# Nanobody substitutions at the surface of an anti-sigma factor antagonist

The target is an anti-sigma factor antagonist from Campylobacterota, possibly a single domain of it.

Target sequence: MSISTTDLKKSKKITLLVQKFDVSNMQEIKQKINKEIKSKNSDIVIDLSFVSFLDSSGLSVLIATFKQLNAKKKKLQLCGLQEQPLELLKITQLHKIFTVINDCNSVQ

Starting nanobody binder, numbered sequentially along the chain: QVQLVESGGGLVQPRGSLRLSCAASGFTGDPLSMSWYRQAPGKEREMVSTIIEEIDFTNYSDSVKGRFTISRDNAKNTVYLHMNSLKPEDTAVYYCNALRGSLRPWGQGTQVTVSS

Co-folded model of the target and the binder:
């Protein structure tokens, strides 16, 4: 199982149950995220607390999710970023686009 | 093998313009992002501009906003930095950088010198 979902008060939280989010699993995770977005019209929080490694393939899934939610006028938040995934966001300047929440328990 | 080749640097008068080019080759797919950095003598390398074309995202350091423009030509796999209203403090070696997979290659750099 590569994701789990939690319905929150204002959003749906999708937790990535992988240690590495990269080319090896990005298609599976992308398909599961797309299914969750289609099944509900809500803001999305992606919980990356278990993800210790992120590459540009995994990042492209987050970008695609952002685009899809923007088209539905819904928001994307990221929480639980570890050191390496956060550094990748900074290198790409995506930390200026993505809303990053430090504490996944503080999302609504 | 992956290569980034910068060109277009040179000597320019204040308030002048230059266009830098960065040609990318050897990638097994399009880079997610391409960026320009610069390094003046005795200073650390700093971000100048980044483009992620898939989401129409461009970003600039505060020191170049309104004067520099980043753009990408996907047909040529080339990114450009259009530099206008150049100042002596823009004098630096300008480097191109790309992100593809876990690879983050750098070009060799091109010198931009704005006369004082």
């Amino acid at each position: 199982m590569s994701i789990s979902t939690t319905d929150l008060k204002k959003s749906k939280k999708i937790t990535l149950l992988v240690q590495k989010f990269d080319v090896s699993n990005m298609q599976e995770i992308k398909q599961k995220i797309n299914k969750e977005i289609k099944s509900k019209n809500s803001d999305i929080v992606i919980d990356l607390s278990f993800v210790s490694f992120l590459d540009s393939s995994g990042l492209s899934v987050l970008i695609a999710t952002f685009k899809q939610l923007n088209a539905k006028k819904k928001k994307l938040q990221l929480c639980g970023l570890q050191e390496q995934p956060l550094e990748l966001l900074k290198i790409t300047q995506l930390h200026k686009i993505f809303t990053v929440i430090n504490d996944c328990n503080s999302v609504q | 093998q992956v290569q980034l080749v910068e060109s277009g640097g040179g000597l320019v008068q204040p308030r002048g313009s230059l266009r830098l080019s960065c040609a990318a080759s050897g990638f097994t797919g399009d880079p997610l992002s391409m960026s320009w950095y610069r390094q003046a003598p005795g200073k650390e390398r700093e971000m100048v501009s980044t483009i992620i074309e898939e989401i129409d995202f461009t970003n600039y350091s505060d020191s170049v906003k309104g004067r520099f423009t980043i753009s990408r030509d996907n047909a040529k796999n080339t990114v450009y930095l259009h530099m206008n209203s150049l100042k002596p403090e823009d004098t630096a070696v300008y480097y191109c950088n790309a992100l593809r997979g876990s690879l983050r290659p750098w070009g060799q750099g091109t010198q931009v010198t704005v006369s004082s």

Every structure and effect described here is a computed prediction, and none has been tested experimentally.

## The binder's CDR2 loop

How is predicted binding affected by D56W in the binder? It isn't, really. Neither the aspartate nor the tryptophan keeps a steady contact with the target in this pose, so the added aromatic surface apparently goes unused. The starting design remains the parent sequence, the best so far, on which the next round builds.

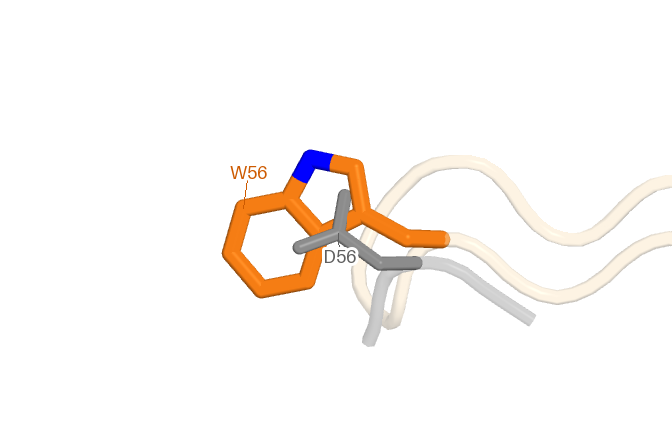
D56W, with the old side chain in gray and the new one in orange; target residues, blue in these close-ups, are too distant to be drawn here. The close-ups each come from a single predicted structure, whose polar contacts are dashed; only those that persist from model to model count as bonds in the text.

Does F57L make this nanobody a weaker binder in the model? No, binding is about the same. The binder's F57 rests against target Q93 and I97. Leucine keeps only I97, and binder N59 also loses its packing against target K96. A smaller hydrophobic side chain seems to suffice here, but the parent sequence keeps F57.

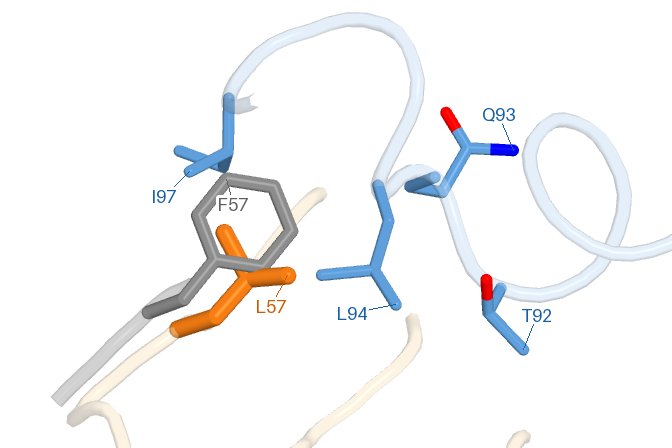
F57L beside target T92, Q93, L94 and I97.

Is I55Q a neutral change as far as predicted binding goes? No, it's beneficial. The binder's I55 lies against target I63 and K67, whereas glutamine finds no lasting partner, so the gain probably comes from the accompanying rearrangement.

Binder E53 forms a salt bridge with target K67, and binder T50 and I52 settle against target T92. Meanwhile, binder T50 and F57 leave target Q93, and the backbone of binder E54 gives up its hydrogen bond to K67. I55Q joins the parent sequence.

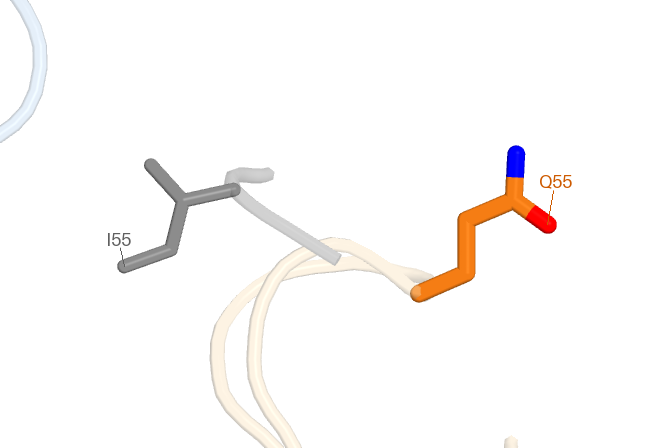
I55Q, with the old binder laid onto the new pose and no target residue near enough to be drawn.

If the parent sequence acquires I52L, which way would predicted binding move? Sharply downward. The binder's I52 fits against target T92 and L94, and with leucine the model cannot place the binder reliably. These side chains are equal in size but branch at different points, which suggests that shape matters here. I52 stays.

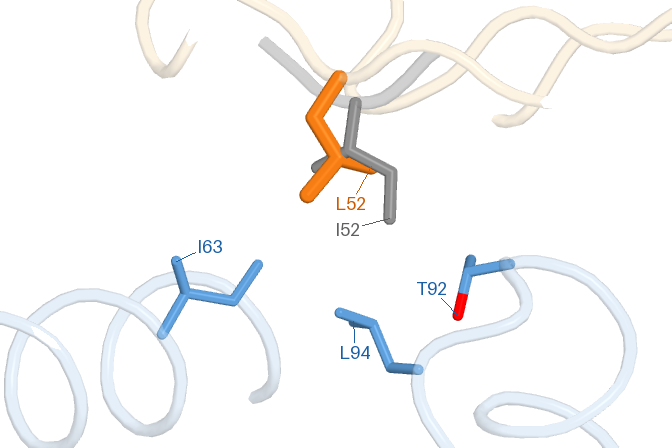
I52L next to target I63, T92 and L94.

For the I52G variant, what is the direction of any predicted change in binding? Downward, by a long way. Glycine removes the side chain that meets target T92 and L94, and no dependable pose emerges. Lost hydrophobic contact and a more flexible backbone could both contribute. The substitution is dropped.

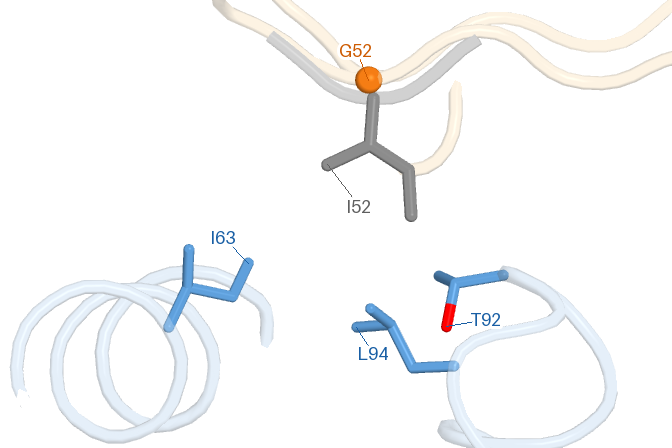
I52G laid onto the earlier design's pose, with target I63, T92 and L94.

## Hydrophobic positions across the three CDRs

How is modelled binding affected by L99M in CDR3? Very negatively. The binder's L99 sits against S56 and L88, both in helices of the target. With methionine, the binder's position becomes uncertain. A long, flexible chain may be a poor stand-in for leucine's compact fork, even though both are hydrophobic. The parent sequence keeps L99.

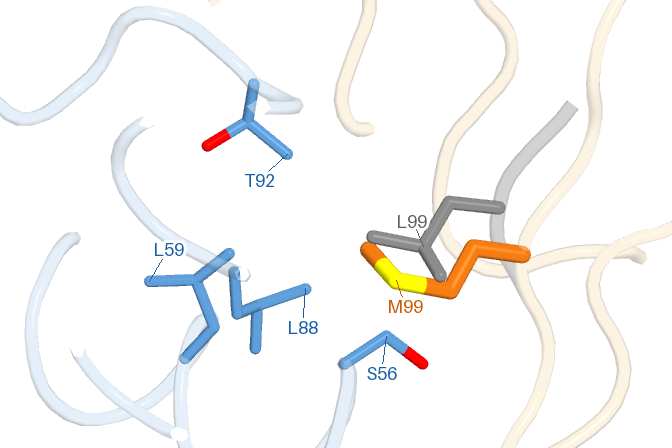
L99M among target S56, L59, L88 and T92.

Does L32E in CDR1 make the nanobody a weaker binder? Yes, it is predicted to be much weaker. The binder's L32 covers target S56, L59 and I63, a largely nonpolar stretch of helix, and the glutamate variant has no trustworthy pose. Burying a charge there would probably cost favorable interactions with water and offer little in return. L32 is retained.

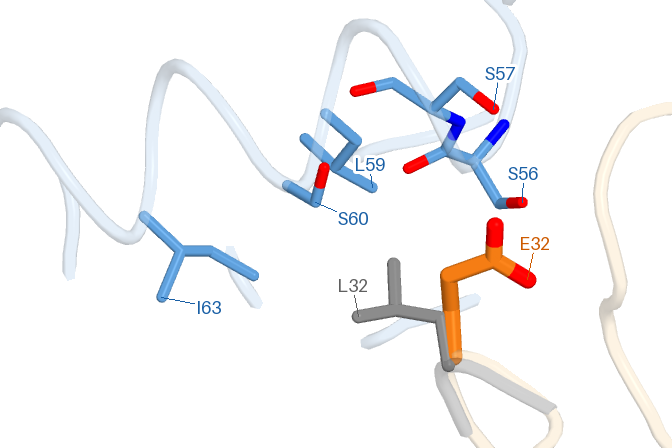
L32E laid onto the earlier design's pose, facing target S56, S57, L59, S60 and I63.

Is I52F in CDR2 a neutral change for predicted binding? No, it's highly detrimental. Isoleucine's contacts with target T92 and L94 give way to a complex that cannot be modelled with confidence. Together with leucine and glycine, the bulky ring suggests that this site needs a particular shape, beyond hydrophobicity alone. The parent sequence is unchanged.

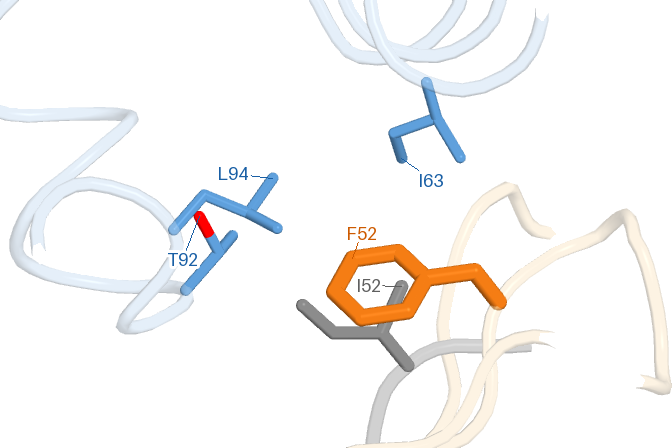
I52F beside target I63, T92 and L94.

## CDR2 and the target surface from I63 to I97

If the parent sequence, now carrying Q55, acquires D56W, which way would predicted binding move? Strongly upward. In this background, binder D56 touches target K67 and forms a salt bridge with it. Tryptophan trades that charge pair for a broad contact with target I63, F66, K67, L94 and I97, a hydrophobic patch well suited to a large ring.

Binder T50 and F57 also return to target Q93, and binder N59 hydrogen-bonds to it, while binder I52 and F57 loosen from target L94 and F66, respectively. The same substitution made little difference in the first round, so I55Q appears to have brought this position within reach of the target. D56W is carried forward.

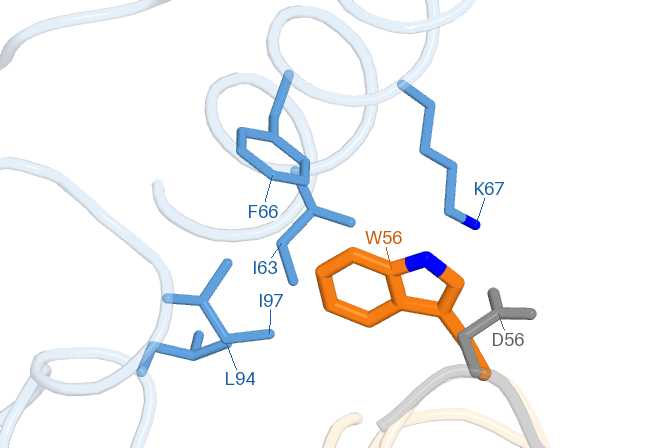
D56W against target I63, F66, K67, L94 and I97.

For the T50I variant, in which direction does predicted binding change? Upward: it improves. Both side chains lie against target T92 and Q93, and binder N59 loses its packing on target K96. Isoleucine keeps threonine's branching near the backbone but replaces the hydroxyl with a larger nonpolar group, plausibly making a snugger fit. T50I enters the parent sequence.

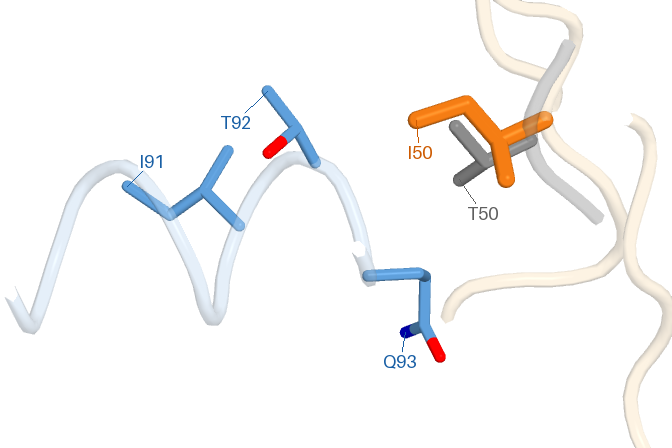
T50I beside target I91, T92 and Q93.

## The CDR2 and CDR3 contacts

How is predicted binding affected by L99V? Negatively. Valine touches target T92 in place of leucine's partners, target S56 and L88, and binder F57 slips off target Q93. The shorter side chain seems unable to span the same space. L99 stays.

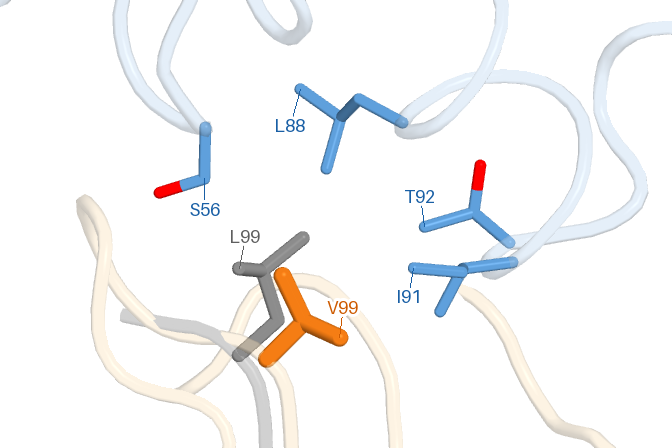
L99V with target S56, L88, I91 and T92.

Does E53S make this a weaker binder in the model? Yes, far weaker. The binder's E53 forms a salt bridge with target K67, while the short, uncharged serine holds no steady contact. That points to the charge pair as an important part of this pose, and the parent sequence keeps it.

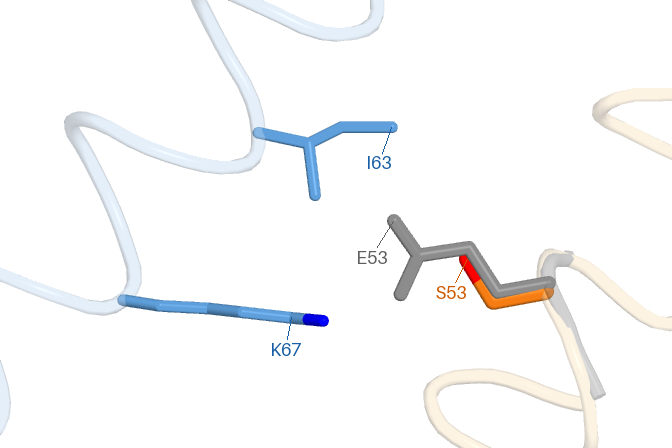
E53S near target I63 and K67.

Is I52E neutral as far as predicted binding goes? No, it's very detrimental. In the current parent sequence, I52 only grazes target I63, T92 and L94, and glutamate actually packs against T92 and L94. Contact alone therefore doesn't explain the loss. Glutamate may pay for putting a charge beside nonpolar surface, and, like the other replacements, it lacks isoleucine's shape, which might support the loop itself. It is not adopted.

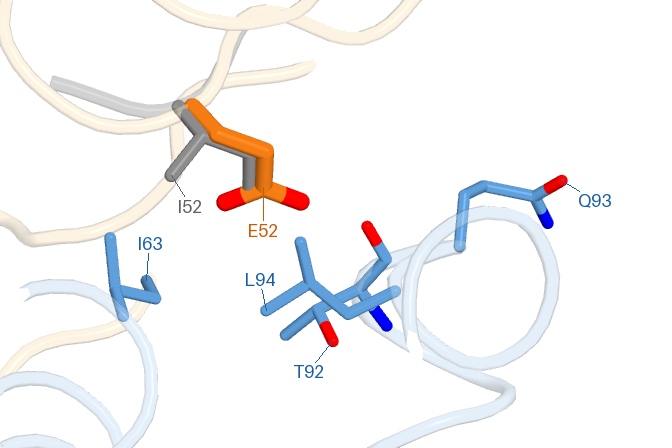
I52E among target I63, T92, Q93 and L94.

If the parent sequence acquires W56G, where would binding go? Downward, the model predicts. The binder's W56 spreads over target I63, F66, K67, L94 and I97, and glycine maintains none of those contacts. Uncovering the patch is the likely cost, so W56 remains.

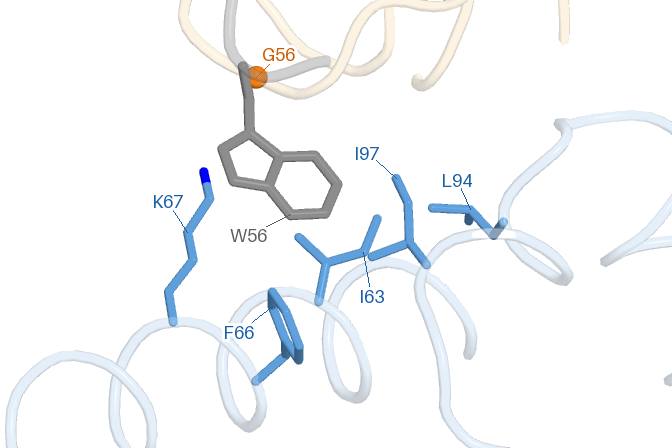
W56G facing target I63, F66, K67, L94 and I97.

For the R104V variant, what is the direction of any predicted change? Downward: binding deteriorates. The binder's R104, in CDR3, leans on target I91, probably through the nonpolar part of its long side chain. Valine makes no stable contact, and although binder L103 takes up I91, this apparently does not compensate. R104 is kept.

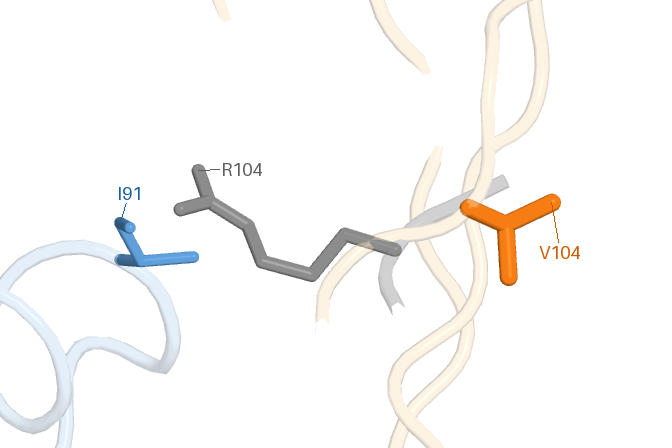
R104V beside target I91.

How is modelled binding affected by I50S? Negatively. Where isoleucine presses against target T92 and Q93, serine just brushes them. Binder N59 gains a hydrogen bond and packing with target K96, yet the design still loses ground. As in the threonine comparison, nonpolar bulk seems to help at position 50, and I50 stays.

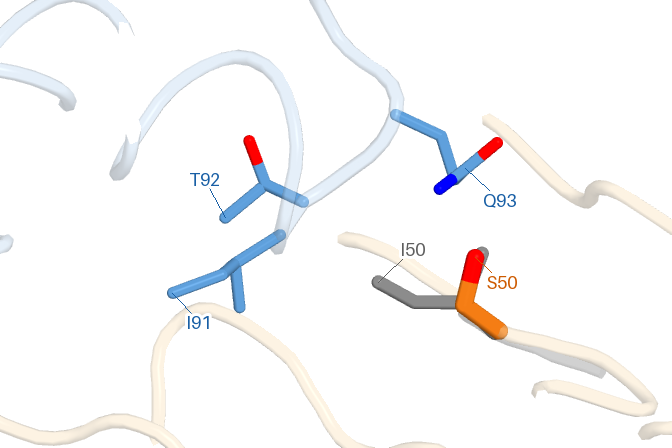
I50S next to target I91, T92 and Q93.

Does L99N make the nanobody a weaker binder? Yes, weaker by prediction. Asparagine only skims target S56, I91 and T92, and leucine's contact with target L88 is gone. Taken with methionine and valine, this polar replacement suggests that the site wants both leucine's shape and its hydrophobicity. The parent sequence is left as it is.

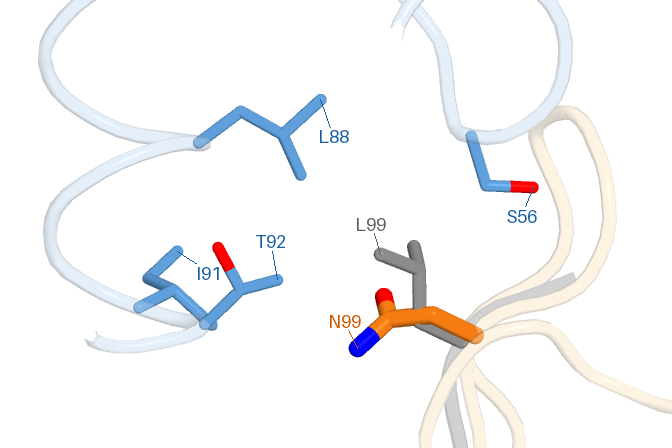
L99N among target S56, L88, I91 and T92.

Is W56V a neutral change for predicted binding? No, it's severely detrimental. Valine makes only glancing contact with target I63 and K67, and misses tryptophan's other partners, F66, L94 and I97. A small hydrophobic group seems unable to cover the patch, though the contacts don't explain why valine fares worse than glycine. W56 is retained.

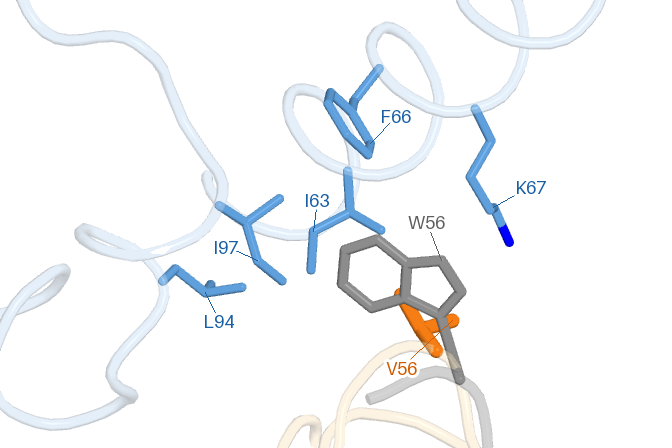
W56V facing target I63, F66, K67, L94 and I97.

If the parent sequence acquires F57W, which way would predicted binding move? Probably nowhere; it stays about flat. Tryptophan meets target Q93 and I97 just as phenylalanine does. With the earlier leucine result, this suggests that the position tolerates hydrophobic side chains of different sizes. F57 stays.

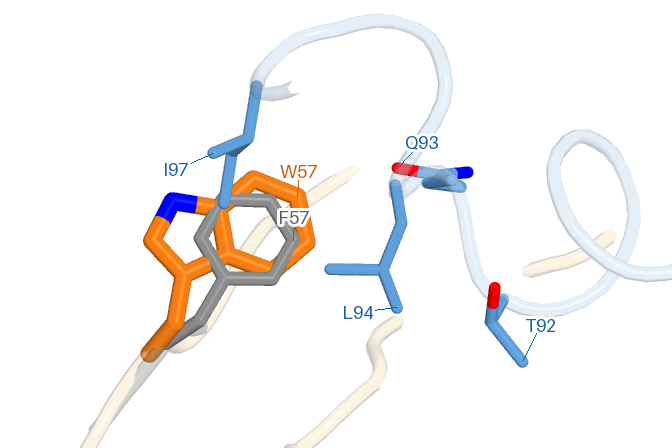
F57W beside target T92, Q93, L94 and I97.

## What this target wants from a binder

The best design overall carries T50I, I55Q and D56W. It has a confidently modelled interface and is predicted to bind far better than the starting nanobody.

Its sequence: QVQLVESGGGLVQPRGSLRLSCAASGFTGDPLSMSWYRQAPGKEREMVSIIIEEQWFTNYSDSVKGRFTISRDNAKNTVYLHMNSLKPEDTAVYYCNALRGSLRPWGQGTQVTVSS

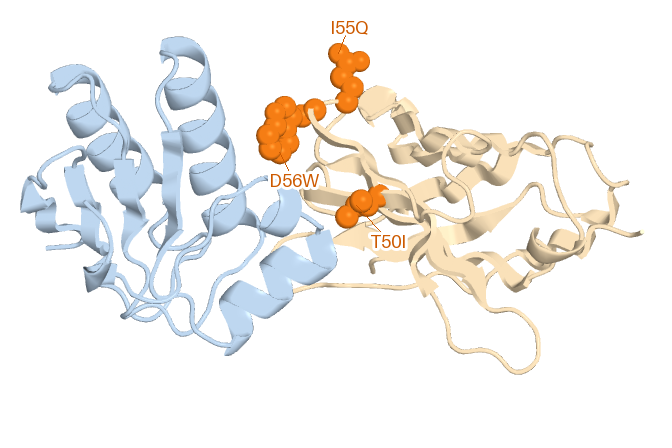
The whole final complex, with the target in pale blue, the binder in pale orange and the side chains that differ from the start as orange spheres.

The predictions favor a large aromatic side chain, tryptophan, at binder position 56, covering target I63, F66, K67, L94 and I97. That benefit appears only with Q55 in place of I55. Nearby, they favor an acidic residue at binder position 53 to pair with target K67, and isoleucine at 50 against target T92 and Q93. Isoleucine is also preferred at 52, however light its direct contact.

Outside CDR2, the predictions favor binder L32 on target S56, L59 and I63, binder L99 on target S56 and L88, and the long R104 on target I91. The modelled interface also includes hydrogen bonds from the binder's G101 backbone to target S56 and from binder N59 to target Q93, along with framework M47 resting on Q93, though no round changes those binder residues.

Binder position 57 has room for leucine, phenylalanine or tryptophan. Elsewhere, the predictions argue against glutamate at 32 or 52, shrinking 50, 56 or 104, removing the charge at 53, and assuming that one hydrophobic side chain can stand in for another at 52 or 99.